# Side-chain changes in a nanobody modelled against a CHC2-type zinc finger protein

The target was a zinc finger CHC2-type domain-containing protein from Streptosporangium minutum, possibly a single domain of it. The site lay mainly on its strands and the adjoining helical segments.

Target sequence: MLRRRPHDRTRPAQERLTHEGITVINTFSDREIFLIQRASPIDGIVSDYVPLHRTDDGHLAGPCPFQPKDSTHEIKVLPQRGLWICFGCVDGGDVIGFIRKRHNLTYVQAAERLLRELDDVR

Starting nanobody sequence: QVKLEESGGGSVQAGGSLRLSCAASGHISSNSVMGWFRQVPGKEREGVARILLGGGNTWYADSVRDRFTISQDNAKNTVYLQMNSLKLEDTAIYYCTLSDLGGGSYFRDYAVWGQGTQVTVSS

All structures and binding outcomes were computational estimates, and none was measured. Residues are numbered sequentially along each chain, without an antibody numbering scheme.

At the start, the binder's CDR1 loop met target Arg81 and Leu83, CDR2 met target His59, Arg81, Ile85 and Phe87, and CDR3 met target Trp84, Ile85, Asp91 and Gly92. Framework Phe37 rested on target Val90. Each variant was compared with the working design, the best binder up to that point.

## 1. Positions 57 and 107

Isoleucine in place of Asn57 (CDR2), with arginine in place of Phe107 (CDR3), likely made a tighter binder in the model. Asn57 had hydrogen-bonded to target His59, whereas isoleucine packed against target His59, Leu78 and Phe87, a largely nonpolar patch. Phe107 had lain on target Trp84 and Asp91, while arginine found no stable partner. The broader packing plausibly helped, though neither change was tested alone. Both were carried forward.

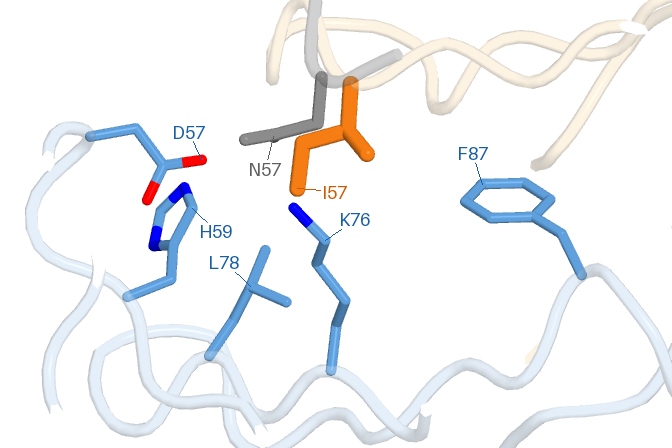
Isoleucine in place of Asn57, with the old side chain gray, the new one orange and target residues, including His59, Leu78 and Phe87, blue. Only one of the repeated predictions is pictured each time, with dashes for its possible hydrogen bonds; a bond that most other predictions lack is treated as absent in the text.

## 2. Positions 104, 108 and 109

With alanine in place of Gly104 and glycine in place of both Arg108 and Asp109, all in CDR3, predicted affinity was higher. Arg108 had formed a salt bridge with target Asp91 and a hydrogen bond to the target Gly92 backbone, but it also pressed against the like-charged target Arg100. Glycine only grazed target Arg100 and Tyr107. Ala104 brushed target Asp30, and position 109 had no steady contact before or after.

Relief of repulsion or a more flexible loop may have outweighed the lost bonds. All three changes entered the working design, in which binder Arg107 now formed a salt bridge with target Asp30 and packed on target Tyr107.

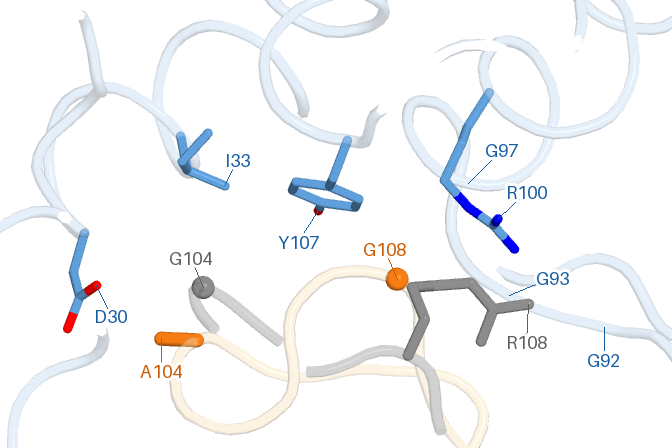
Glycine in place of Arg108 and alanine in place of Gly104, with target Asp30, Gly92, Arg100 and Tyr107.

## 3. Positions 50, 57 and 111

With tyrosine in place of Arg50, valine in place of Ile57 and valine in place of Ala111, the binder was expected to hold the target about as before. In CDR2, Tyr50 packed on target Phe87 and Val90 but lacked arginine's hydrogen bonds to the backbone of target Phe87 and Cys89. Val57 kept target Phe87 and exchanged target His59 and Leu78 for Lys76. Position 111 lost a faint contact with target Val90. Gains and losses may have cancelled as the binder shifted, and the working design stood.

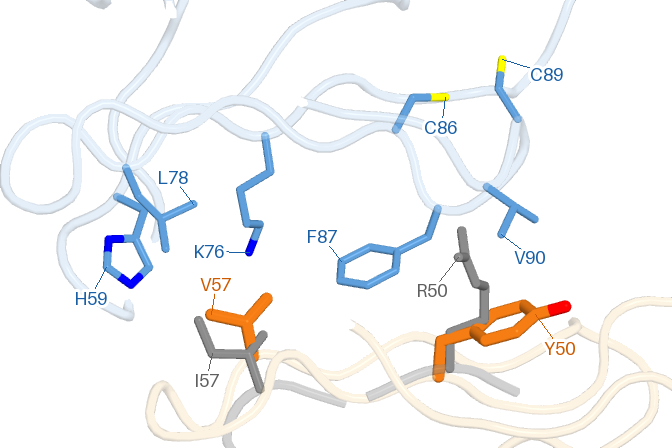
Valine in place of Ile57 and tyrosine in place of Arg50, with target Lys76, Phe87, Cys89 and Val90.

## 4. Position 99

Valine in place of Ser99 (CDR3) gave a looser binder in the prediction. Valine packed on target Val90, which serine had only grazed. However, the binder shifted, its Trp113 left target Val90, and its Phe37 and Trp59 left target Gly88. A closer local contact thus did not ensure a better interface, and the change was dropped.

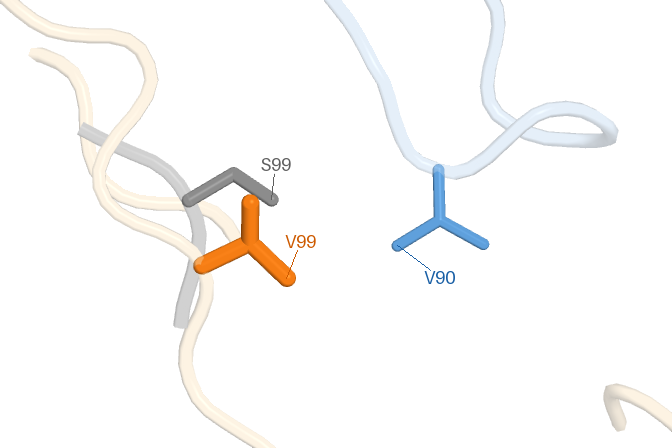
Valine in place of Ser99, with target Val90.

## 5. Position 31

With tyrosine in place of Asn31 (CDR1), computed affinity was far lower. Tyrosine still packed on target Leu83 but lost the hydrogen bond to target Arg81, and binder Arg50 lost its bond to the target Phe87 backbone. The compact amide probably reached Arg81 in a way the bulky ring could not. Asn31 was retained.

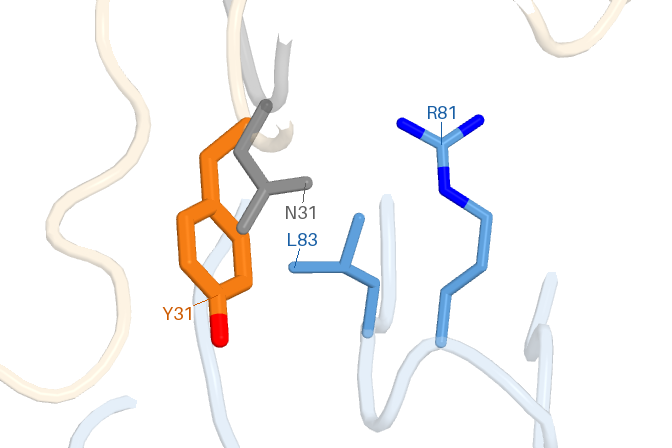
Tyrosine in place of Asn31, with target Arg81 and Leu83.

## 6. Positions 99, 107 and 108

With valine in place of Ser99, phenylalanine in place of Arg107 and arginine in place of Gly108, the modelled binder bound less avidly. Phe107 lost arginine's contacts with target Asp30 and Tyr107, and Arg108 again brought positive charge near target Arg100. In the shifted pose, Val99 only skimmed target Val90. Valine had already been unfavorable alone, so the cost of the two reversions was unclear. None was kept.

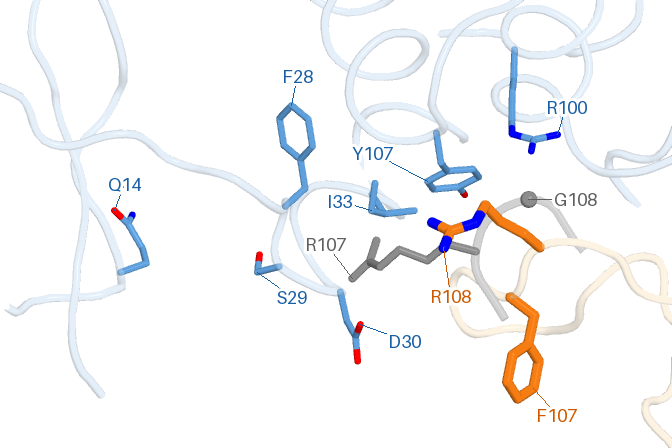
Arginine in place of Gly108 and phenylalanine in place of Arg107, with target Asp30, Arg100 and Tyr107.

## 7. Position 108

Proline in place of Gly108 likely loosened binding in the model. It packed on target Arg100, which glycine had scarcely reached, but the binder moved, losing contacts with target Gly88 and Val90. Proline's ring may have restricted a backbone that needed freedom. Glycine stayed.

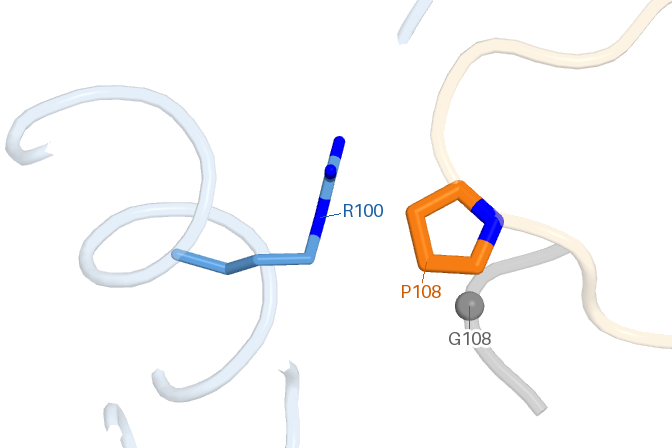
Proline in place of Gly108, with target Arg100 and the old binder laid onto the new pose.

## 8. Positions 54 and 57

With tryptophan in place of Gly54 and phenylalanine in place of Ile57, both in CDR2, predicted affinity was lower. The Gly54 backbone had hydrogen-bonded to target Arg81, which tryptophan merely brushed. Phe57 kept isoleucine's partners and added target Lys76. The lost bond or the added bulk could have been responsible, and both changes were discarded.

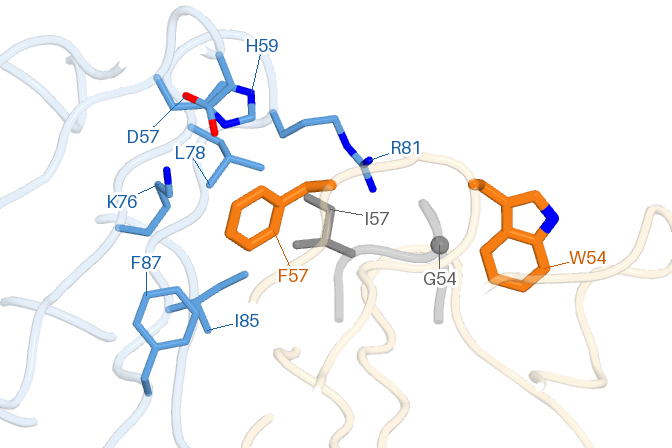
Phenylalanine in place of Ile57 and tryptophan in place of Gly54, with target His59, Lys76, Leu78, Arg81 and Phe87.

## 9. Positions 31, 59 and 108

With aspartate in place of Asn31, threonine in place of Trp59 and tryptophan in place of Gly108, the binder was expected to bind far less avidly. No reliable placement emerged, so new contacts could not be read. The changes removed an aromatic ring from target Phe87 and Gly88, altered a partner of target Arg81 and added bulk near target Arg100. Their effects were inseparable, and none was adopted.

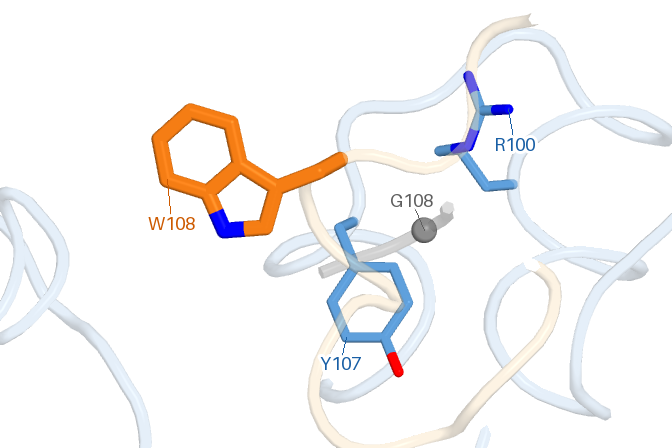
Tryptophan in place of Gly108, with target Arg100 and Tyr107 and the variant laid onto the earlier design's pose.

## 10. Position 107

Serine in place of Arg107 made a looser binder by prediction. Both the salt bridge to target Asp30 and the packing on target Tyr107 disappeared, with nothing replacing them. This suggested that arginine's reach and charge were useful here, and it was retained.

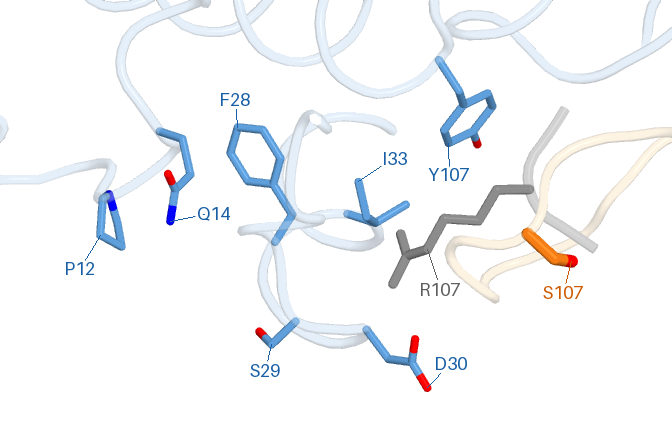
Serine in place of Arg107, with target Asp30 and Tyr107.

## 11. Positions 33, 99 and 101

With leucine in place of Val33, glutamate in place of Ser99 and asparagine in place of Leu101, computed affinity was lower. The binder took a different pose. In CDR1, position 33 moved from target Ile85 and Phe87 to Gly92. Glu99 lay near the like-charged target Asp91. Leu101 had covered target Leu83, Ile85 and Gly92, but asparagine kept only Leu83. Repulsion and lost nonpolar packing may both have contributed, and the working design was unchanged.

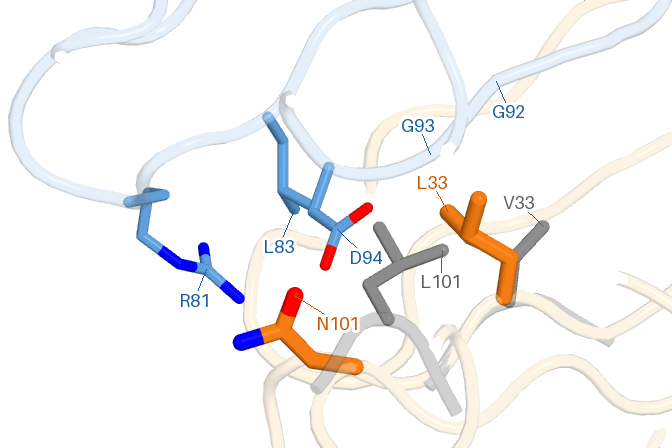
Asparagine in place of Leu101 and leucine in place of Val33, with target Leu83 and Gly92 and the old binder laid onto the new pose.

## 12. Positions 54 and 107

With lysine in place of Gly54 and tyrosine in place of Arg107, the modelled binder bound far less avidly. Lys54 preserved the backbone bond to target Arg81. The new tyrosine packed on target Tyr107 and made a backbone hydrogen bond to target Arg100, but the salt bridge to target Asp30 was gone. Binder Arg50 also lost its bond to target Phe87. These losses may have mattered, though neither change was isolated. Both were dropped.

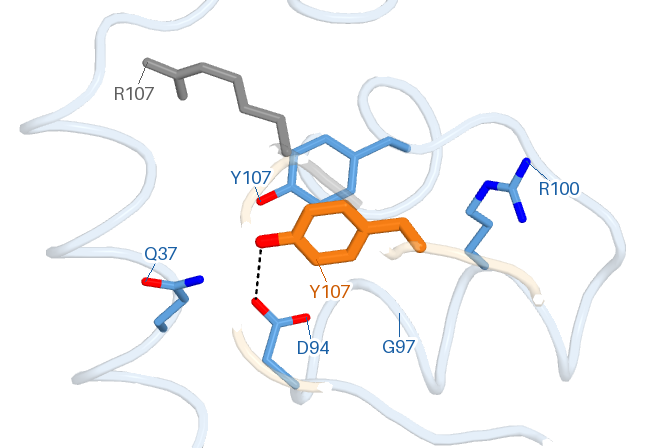
Tyrosine in place of Arg107, with target Arg100 and Tyr107 and the old binder laid onto the new pose.

## 13. Positions 101 and 107

Arginine in place of Leu101, with histidine in place of Arg107, gave a far looser binder in the prediction. The model could not place it with confidence. Putting a charge where leucine had met target Leu83 and Ile85 was plausibly costly, as was removing the partner of target Asp30. Neither change was kept.

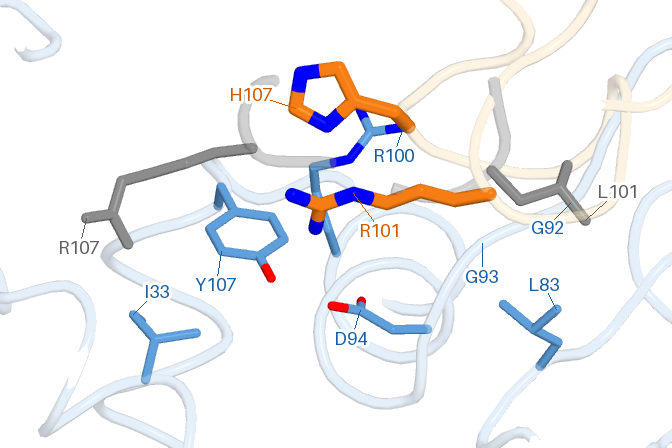
Arginine in place of Leu101 and histidine in place of Arg107, with target Leu83, Gly92 and Tyr107 and the variant laid onto the earlier design's pose.

## 14. Position 101

With serine in place of Leu101, predicted affinity was far lower. Packing on target Leu83, Ile85 and Gly92 gave way to a hydrogen bond between the binder's backbone and that of target Gly93. The pose shifted, and binder Ile57 left target Phe87. This single change pointed to leucine as a hydrophobic anchor, consistent with the asparagine and arginine variants. Leucine stayed.

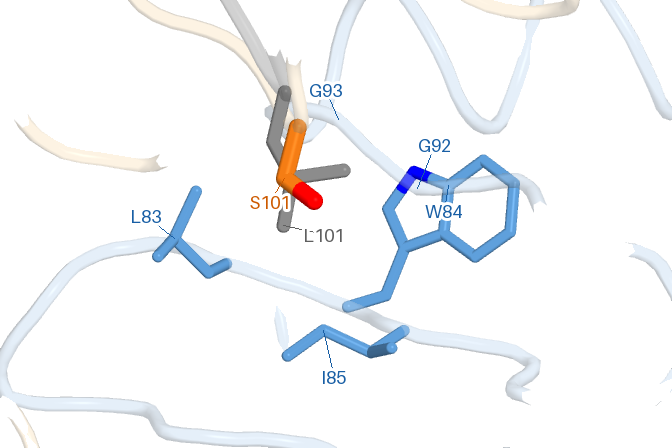
Serine in place of Leu101, with target Leu83, Ile85, Gly92 and Gly93.

## 15. Positions 50, 59 and 107

With valine in place of Arg50, phenylalanine in place of Trp59 and leucine in place of Arg107, the binder was expected to bind far less avidly. Val50 still touched target Phe87 but could not replace arginine's hydrogen bonds. Phe59 spread over target Lys76, Leu78, Ile85 and Phe87 as the binder shifted. Leu107 lost target Asp30 and Tyr107 and only grazed target Arg100. The wider packing apparently did not offset the losses, and the variant was set aside.

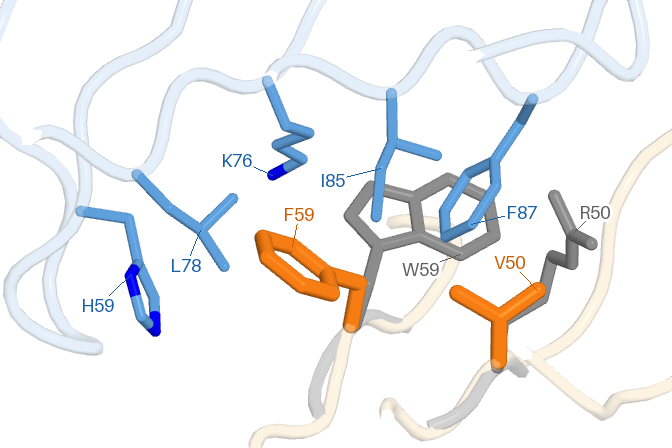
Phenylalanine in place of Trp59 and valine in place of Arg50, with target Lys76, Leu78, Ile85 and Phe87 and the old binder laid onto the new pose.

## 16. Position 103

Leucine in place of Gly103 (CDR3) likely made a tighter binder in the model. Neither residue touched the target steadily. The pose shifted, however, and binder Ala104 gained a backbone hydrogen bond to target Arg100, while binder Ser105 bonded to the target Asp94 backbone. Binder Leu52 gained packing on target Arg81, although contacts with target Gly88 and Val90 were lost. Leucine may have acted indirectly by shaping the loop. It was carried forward.

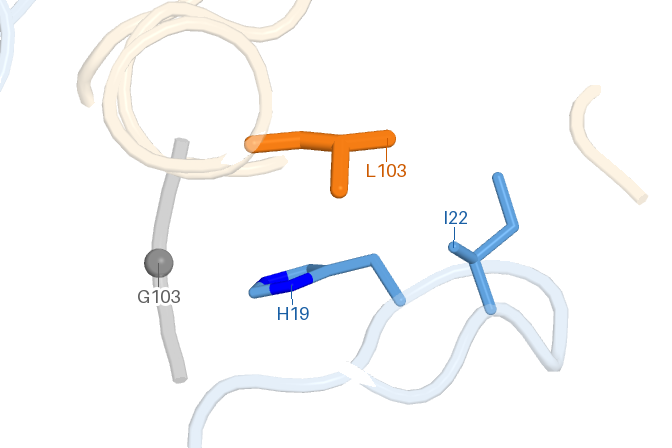
Leucine in place of Gly103, with target His19 and Ile22 and the old binder laid onto the new pose.

## 17. Positions 99, 100 and 110

With threonine in place of Ser99, asparagine in place of Asp100 and valine in place of Tyr110, all in CDR3, computed affinity was lower. Position 99 lost its light contact with target Val90, position 110 kept one, and position 100 had no steady partner in either design. The binder shifted, its Leu101 left target Leu83, its Ser105 left target Asp94 and its Tyr106 left target Tyr107. The changed residues may have supported the loop's shape. None was adopted.

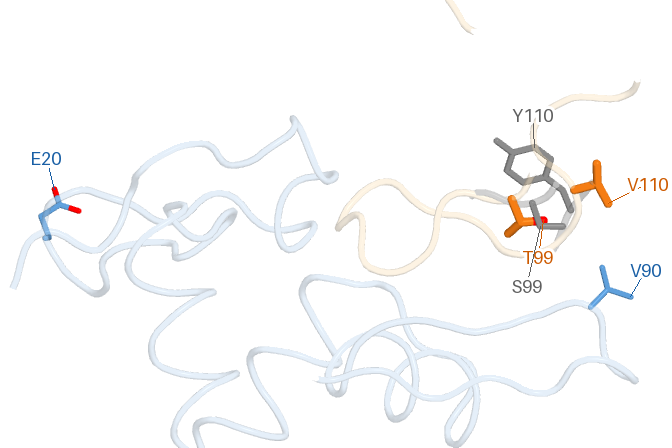
Valine in place of Tyr110 and threonine in place of Ser99, with target Glu20 and Val90.

## The resulting design and the target's preferences

Variant 16 was the best overall, with a confidently modelled interface and far stronger predicted binding than the start. Its changed residues were Ile57, Leu103, Ala104, Arg107, Gly108 and Gly109.

Final nanobody sequence: QVKLEESGGGSVQAGGSLRLSCAASGHISSNSVMGWFRQVPGKEREGVARILLGGGITWYADSVRDRFTISQDNAKNTVYLQMNSLKLEDTAIYYCTLSDLGLASYRGGYAVWGQGTQVTVSS

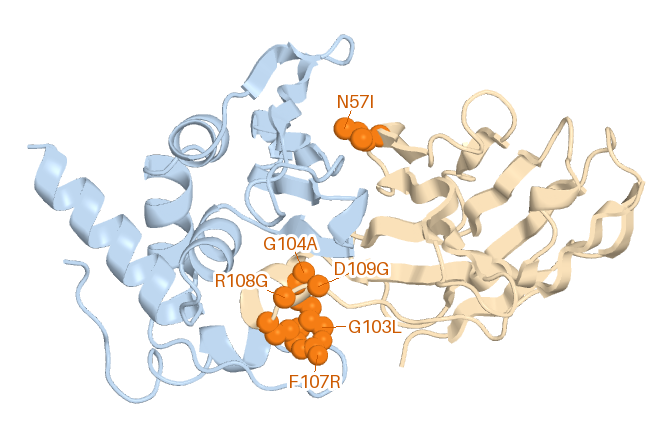
The final complex, with the target pale blue, the binder pale orange and side chains that differ from the start as orange spheres.

The predictions favored a nonpolar core. Binder Leu101 covered target Leu83, Ile85 and Gly92, and its hydrophobic side chain had the clearest support. Binder Val33, Arg50, Ile57 and Trp59 gathered around target Phe87, with Leu52 on target Ile85 and Phe37 on target Val90, though their separate contributions were not established.

At the edges, the predictions favored a compact hydrogen-bonding side chain at binder position 31, facing target Arg81, and a CDR3 that placed positions 104, 105 and 109 for hydrogen bonds with target Arg100, Asp94 and Asp91. Leucine at 103, serine at 99 and glycine at 108 suited that loop. Arginine was preferred at 107, although its salt bridge to target Asp30 was not among the final contacts.

The predictions disfavored polar replacements for Leu101, a bulky ring at 31, valine at 99 and proline at 108. With less certainty, they also argued against large side chains at 54 and like charges beside target Arg100 or Asp91.